# Reading an antibody interface on a DUF4258 protein

The starting design is an antibody Fv set against a DUF4258 domain-containing protein from Euryarchaeota. Every structure and binding outcome here is a prediction, with no experimental measurement behind it.

Target: MKDEGKKIEFTSHAEEKLGRLKEIGVTRRKILKTVRNPDKTVDGRYGRKIAQTLLREDIILRVVYEETEEKITIVTVYPGKRRRYE

Starting design: VH: QITLKESGPTLVKPTQTLTLTCTFSGFSLSEEGTAVSWIRQPPGKALEWLASIFYYDKKYYNPSLKSRLTVTKDTSKNQVVLTMTNMDPVDTATYYCAREYPTSFDYWGQGTLVTVSS VL: DIQMTQSPSSLSTSVGDRVTITCRASQDVGQLLAWYQQKPGKAPKLLIYDANDLYSGVASRFSGSGSGTDFTFTISSLQPEDVATYFCQQSLQTVATFGQGTKLEIK

Binder residues carry VH or VL; unprefixed residues belong to the target. Numbering is sequential along each chain. VH surrounds Y46, both chains meet R45 and the helix bearing H13, and VL covers strand residues V64 and Y78. Each design modifies the best so far, the incumbent.

## The VL face and its neighbours

Design 1 combines VH Y101L, VL V29I and VL L32W. Originally VH Y101 hydrogen-bonds to S12, VL V29 grazes Y78, and VL L32 rests against V64 and Y78. If you make these replacements, predicted binding drops sharply. No reliable pose emerges; tryptophan may crowd the strands, but its effect is not isolated.

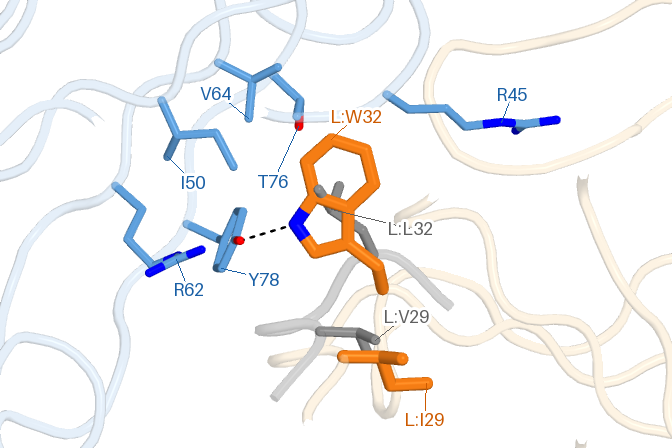
VL L32W and VL V29I near V64 and Y78, with old side chains gray, new ones orange and target residues blue. Dashes in these pictures mark polar contacts in a single prediction; the text follows the consensus of the predictions, so the two can differ.

Design 2 makes VL Y49R and VL D50L. The tyrosine lies against H13; the aspartate hydrogen-bonds to H13 and T76 and pairs with K17. Versus the incumbent, this variant is predicted to bind far more weakly. It cannot be placed with confidence. Removing an acid and adding a base plausibly suits the region around K17 poorly.

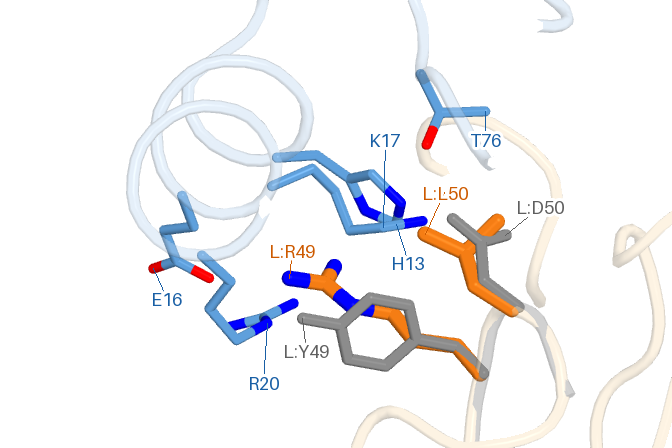
VL D50L and VL Y49R, overlaid on the earlier pose, near H13 and K17.

Design 3 is VL G30N, at a glycine that just brushes R62 and Y78. Relative to the incumbent, it is expected to bind worse. Asparagine touches both and hydrogen-bonds to R62, so contacts do not explain the loss. Perhaps the loop needs glycine's backbone freedom.

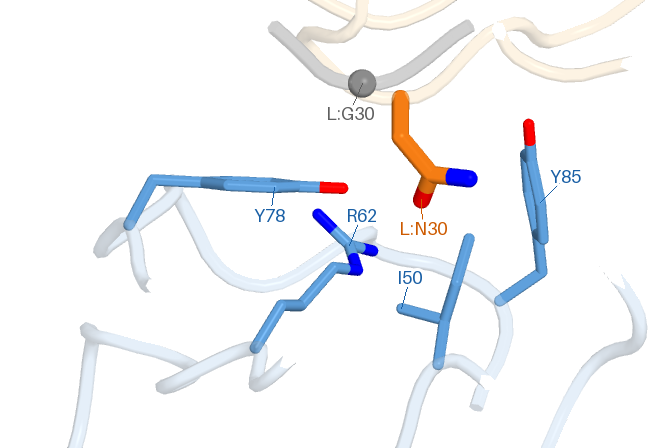
VL G30N beside R62 and Y78.

## Around target Y46

Design 4 pairs VH S52Q with VH F54L. The serine hydrogen-bonds to Y46, and the phenylalanine contacts Y46 and E66. Make both replacements and modelled binding goes down. The Fv sits differently, with both new residues near R84, which suggests that the original pair helps locate it on Y46.

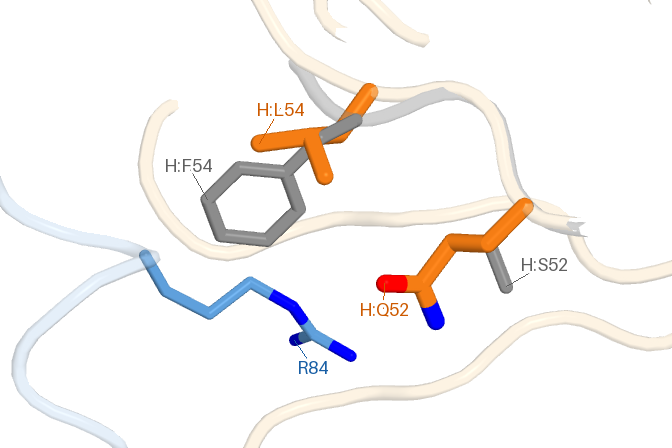
VH F54L and VH S52Q near R84, with the old binder overlaid on the new pose.

Design 5 tries VH F54R at that same phenylalanine, plus VL Q31V against Y78. Versus the incumbent, it is predicted to be about equally good. Arginine keeps the Y46 contact and forms a salt bridge with E66, a gain possibly offset by nearby, positive R48. Valine still meets Y78. Neither replacement is kept.

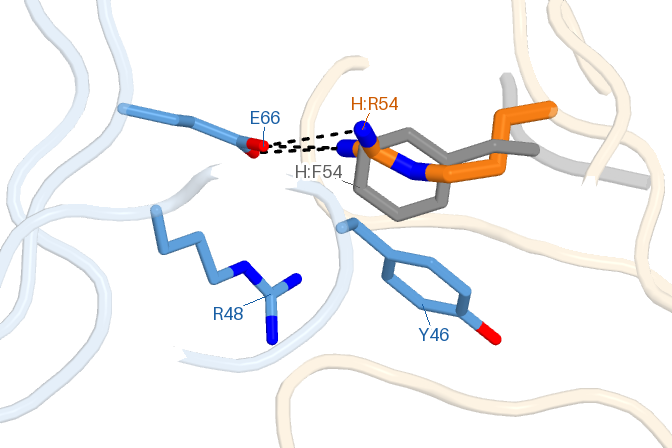
VH F54R among Y46, R48 and E66.

Design 6 brings VH A35V and VH S52F, both at contacts with Y46, and VL S91Y at the edge of R45. Relative to the incumbent, it is computed to bind far worse. No dependable pose results. All three side chains grow, so they may overfill the space around these target residues.

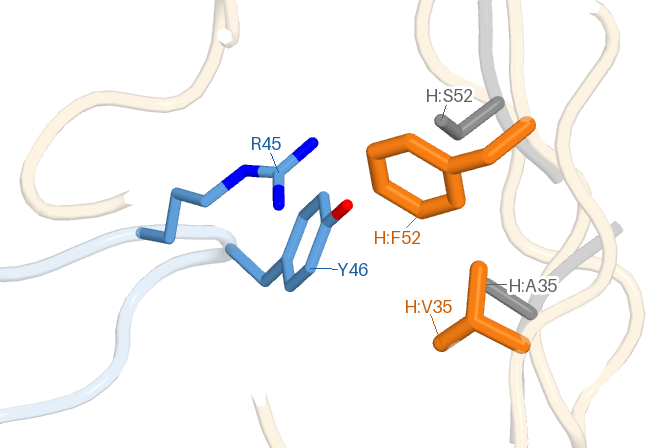
VH S52F and VH A35V near R45 and Y46.

Design 7 makes VH K58R and VH E100D. The lysine has no lasting contact, while the glutamate pairs with R45 and hydrogen-bonds to Y46. With these replacements, predicted binding goes up, and this becomes the incumbent. Aspartate preserves the glutamate's interactions, while arginine adds a hydrogen bond to the Y46 backbone and a salt bridge to E66. Those additions may help, though the shorter acid could contribute too.

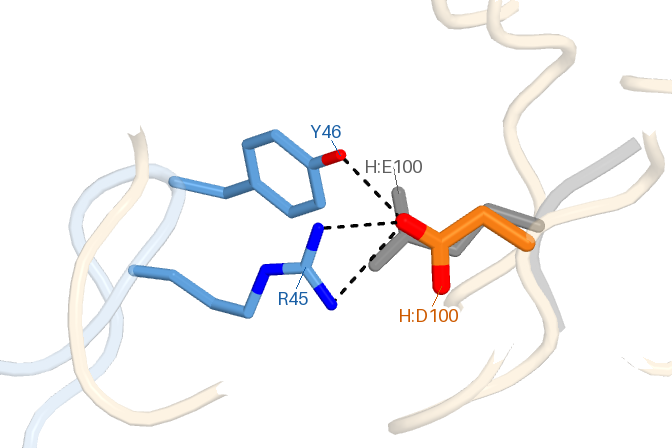
VH E100D beside R45 and Y46.

## The VH loops and the helix edge

Design 8 combines VH P102T and VL L92P. The existing proline sits against H13 and V75, its backbone bonded to R48; the leucine bonds to R45, backbone to backbone. Versus the incumbent, this is predicted to be a much weaker binder. Those contacts survive, but VH R58 loses its E66 bridge and VH Y101 its S12 bond. Removing one proline and adding another may reshape the loops.

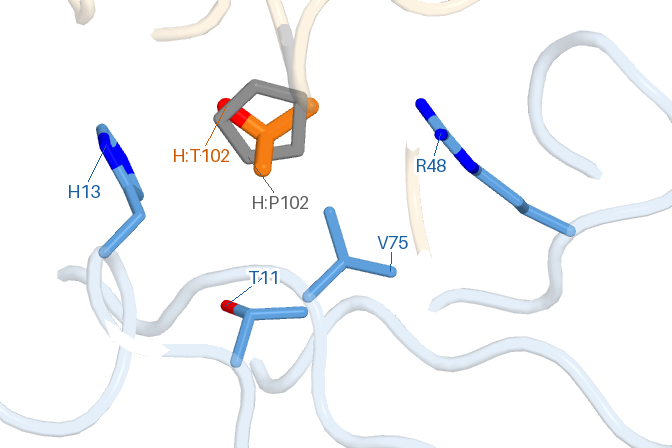
VH P102T near T11, H13 and V75.

Design 9 makes the reversions VH R58K and VH D100E, at contacts with R45, Y46 and E66. It adds VL Q31K, where glutamine touches Y78 and bonds to the P79 backbone. Relative to the incumbent, it is expected to bind worse. VH K58 disengages and the P79 bond disappears, while the acid keeps its partners. This fits a useful role for VH R58 without proving it.

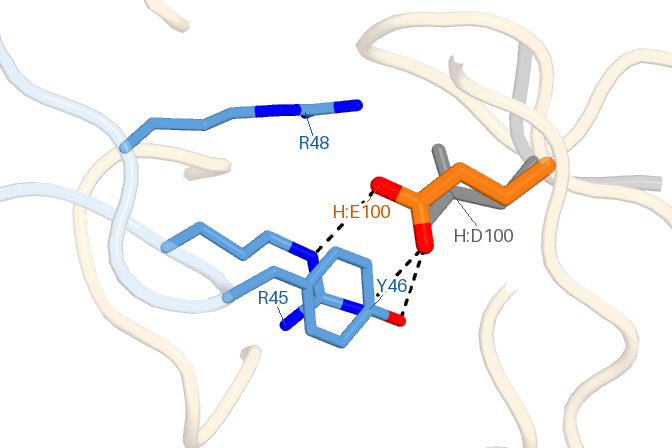
VH D100E near R45, Y46 and R48.

Design 10 is VH G33V, at a glycine whose backbone bonds to R48. If you make this replacement, computed binding improves, giving a new incumbent. Valine retains that bond and reaches T73, probably filling vacant space. Neighbouring VH E32 also ceases to sit close to the like-charged E9 and E66.

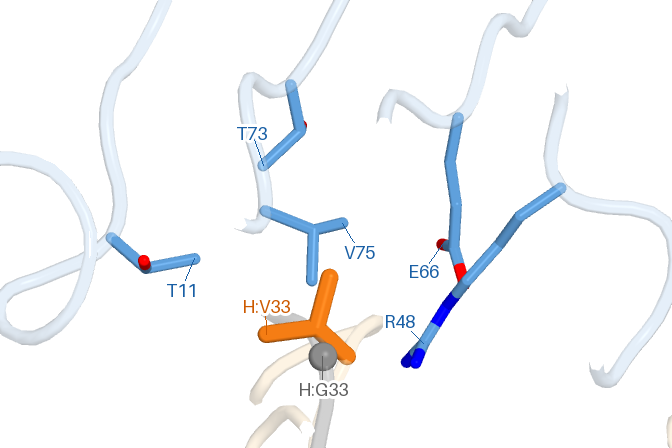
VH G33V near R48 and T73.

Design 11 makes VH D100S, at the acid holding R45 and Y46, and VH F105Y, at a ring skimming R45. Versus the incumbent, it is the weaker binder in prediction. Tyrosine hydrogen-bonds to R45, but serine scarcely reaches Y46. A neutral hydrogen bond apparently cannot repay the acid's lost interactions.

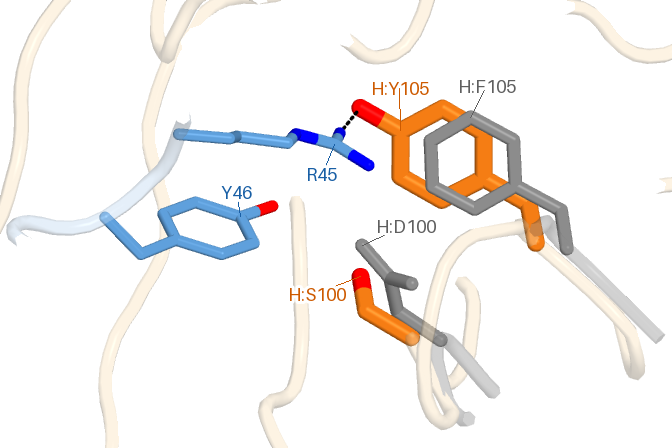
VH D100S and VH F105Y beside R45 and Y46.

Design 12 combines VH S37G, VH P102N and VH S104G. The serines lightly touch Y46 and R45, respectively; the proline now meets T11, H13 and V75. Relative to the incumbent, modelled binding is far worse. Asparagine keeps H13 and V75 but loses T11, and neither glycine holds a contact. The loops may become too flexible.

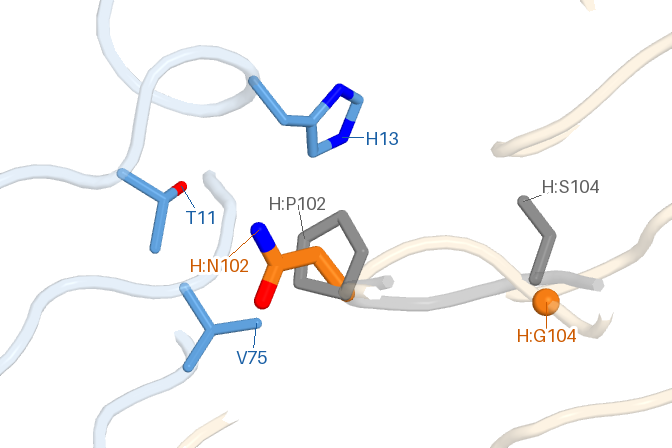
VH P102N and VH S104G with T11, H13 and V75.

Design 13 is VH Y60Q, replacing a tyrosine that leans on Y46 and hydrogen-bonds to its backbone. Make this change alone and predicted binding falls steeply. Glutamine still touches Y46, but the hydrogen bond goes, as does the bridge from VH R58 to E66. The rigid ring probably positions its hydroxyl while organizing its neighbours.

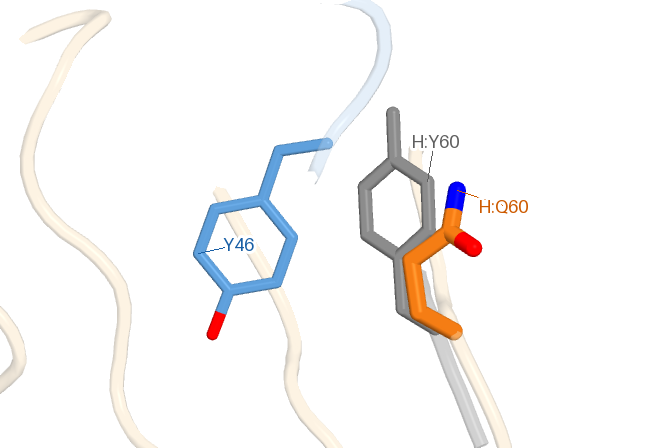
VH Y60Q beside Y46.

Design 14 makes VH P102E at the T11, H13 and V75 patch, VL Q31E against Y78, and VL Y55Q at a position without stable contact. Versus the incumbent, it is expected to be far weaker. VH E102 hydrogen-bonds to T11, S12 and H13, yet VH V33 loses R48 and T73. Partly burying a charge may cost more than the new bonds return.

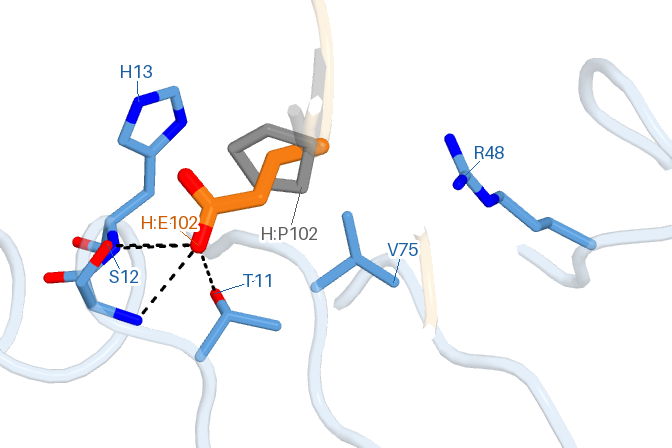
VH P102E near T11, S12 and H13.

Design 15 combines VH Y101T, VH P102I and VL Y49F. Beside the proline's patch, VH Y101 contacts T11 and S12, and VL Y49 touches H13 and bonds to E16. Relative to the incumbent, it is predicted to bind much worse. Threonine and phenylalanine meet H13 without the old hydrogen bonds, while isoleucine contacts R45, Y46, R48 and V75, suggesting a displaced loop.

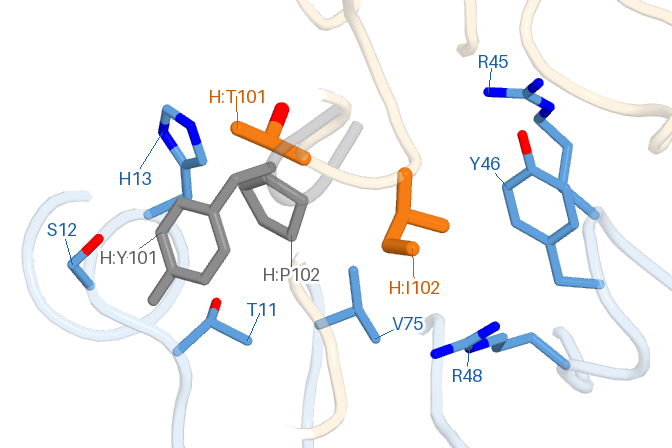
VH P102I and VH Y101T among H13, Y46 and V75.

Design 16 makes VH E32P, VH P102E and VL Q31R, at residues contacting K71, the H13 patch and Y78, respectively. With these replacements, computed binding goes down. Glutamate bonds to T11 and H13, and arginine to the P79 backbone. Losing the K71 salt bridge and neighbouring bonds to R48 and S12 may outweigh those gains.

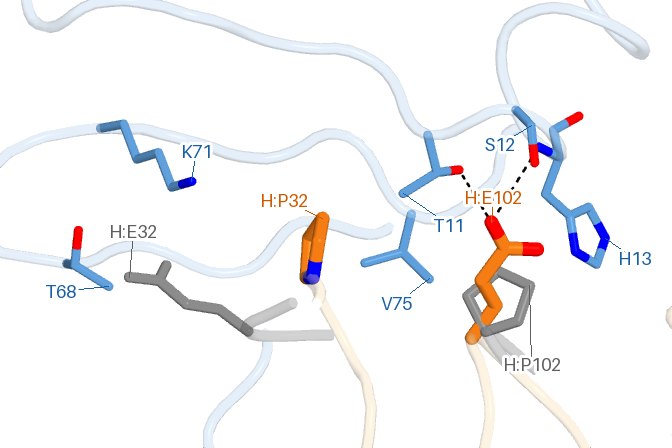
VH P102E and VH E32P with T11, H13 and K71.

## The helix face and the VL rim

Design 17 combines VH P102A, VL N52D and VL D53S. The proline contacts T11, H13 and V75, the asparagine has no regular partner, and the aspartate pairs with K17 and R20. Versus the incumbent, this is predicted to be the stronger binder, and it takes over. VL D52 now bridges to K17 and R20, while VL S53 hydrogen-bonds to E16 and R20. Alanine keeps T11, H13 and the R48 bond. The relocated acid may suit the helix better, though no replacement is tested alone.

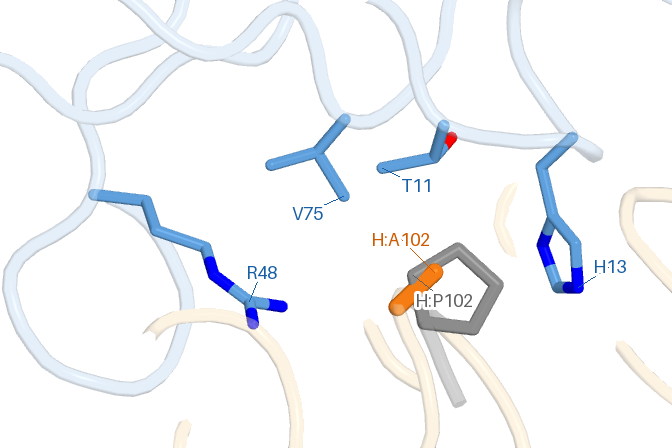
VH P102A near T11, H13 and R48.

Design 18 makes VL Q31Y and VL Q93W. The first glutamine bonds to K17 and touches Y78; the second grazes R45. Relative to the incumbent, it is expected to bind worse. Tyrosine covers Y78 and P79, and tryptophan reaches V42, G44 and I50. The added packing may not compensate for losing the glutamine's K17 bond and the bond from VL T94 to Y46.

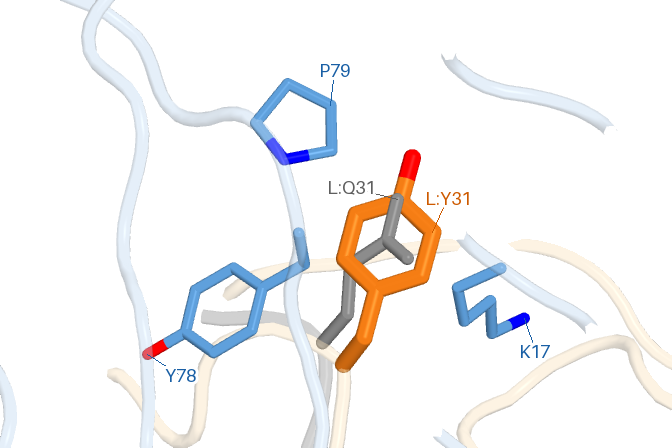
VL Q31Y near K17, Y78 and P79.

## The whole interface

Design 17 is the best overall, with predicted binding far better than the start. It carries VH G33V, VH K58R, VH E100D, VH P102A, VL N52D and VL D53S.

Final design: VH: QITLKESGPTLVKPTQTLTLTCTFSGFSLSEEVTAVSWIRQPPGKALEWLASIFYYDRKYYNPSLKSRLTVTKDTSKNQVVLTMTNMDPVDTATYYCARDYATSFDYWGQGTLVTVSS VL: DIQMTQSPSSLSTSVGDRVTITCRASQDVGQLLAWYQQKPGKAPKLLIYDADSLYSGVASRFSGSGSGTDFTFTISSLQPEDVATYFCQQSLQTVATFGQGTKLEIK

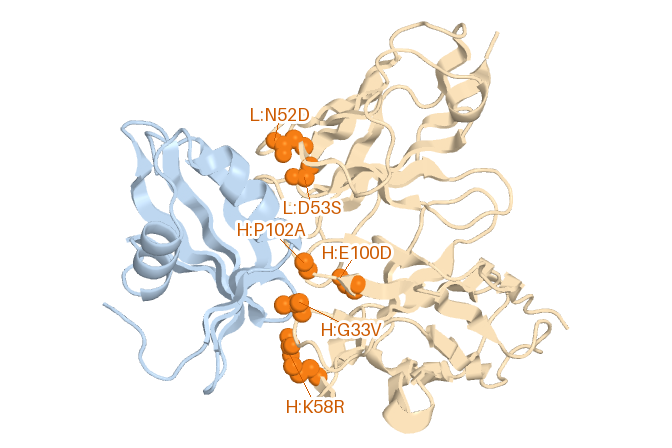
The final complex, with the target pale blue, the binder pale orange and side chains that differ from the start as orange spheres.

The predictions favor a close fit around target R45 and Y46: a small hydroxyl at VH 52, tyrosine at VH 60, and arginine at VH 58 together with aspartate at VH 100. Near T11 and T73, they prefer valine to glycine at VH 33. Along the helix, they favor tyrosine at VH 101, compact alanine or proline at VH 102, and acids at VL 50 and VL 52 beside serine at VL 53. Over the strands, they support keeping VL G30 and VL L32.

They disfavor, mostly on evidence from combined replacements, bulky additions around R45 and Y46, polar or branched residues at VH 102, and removing acids that face R45 or K17 without supplying another. Extra contacts alone are a poor guide to predicted affinity, especially when they displace existing hydrogen bonds.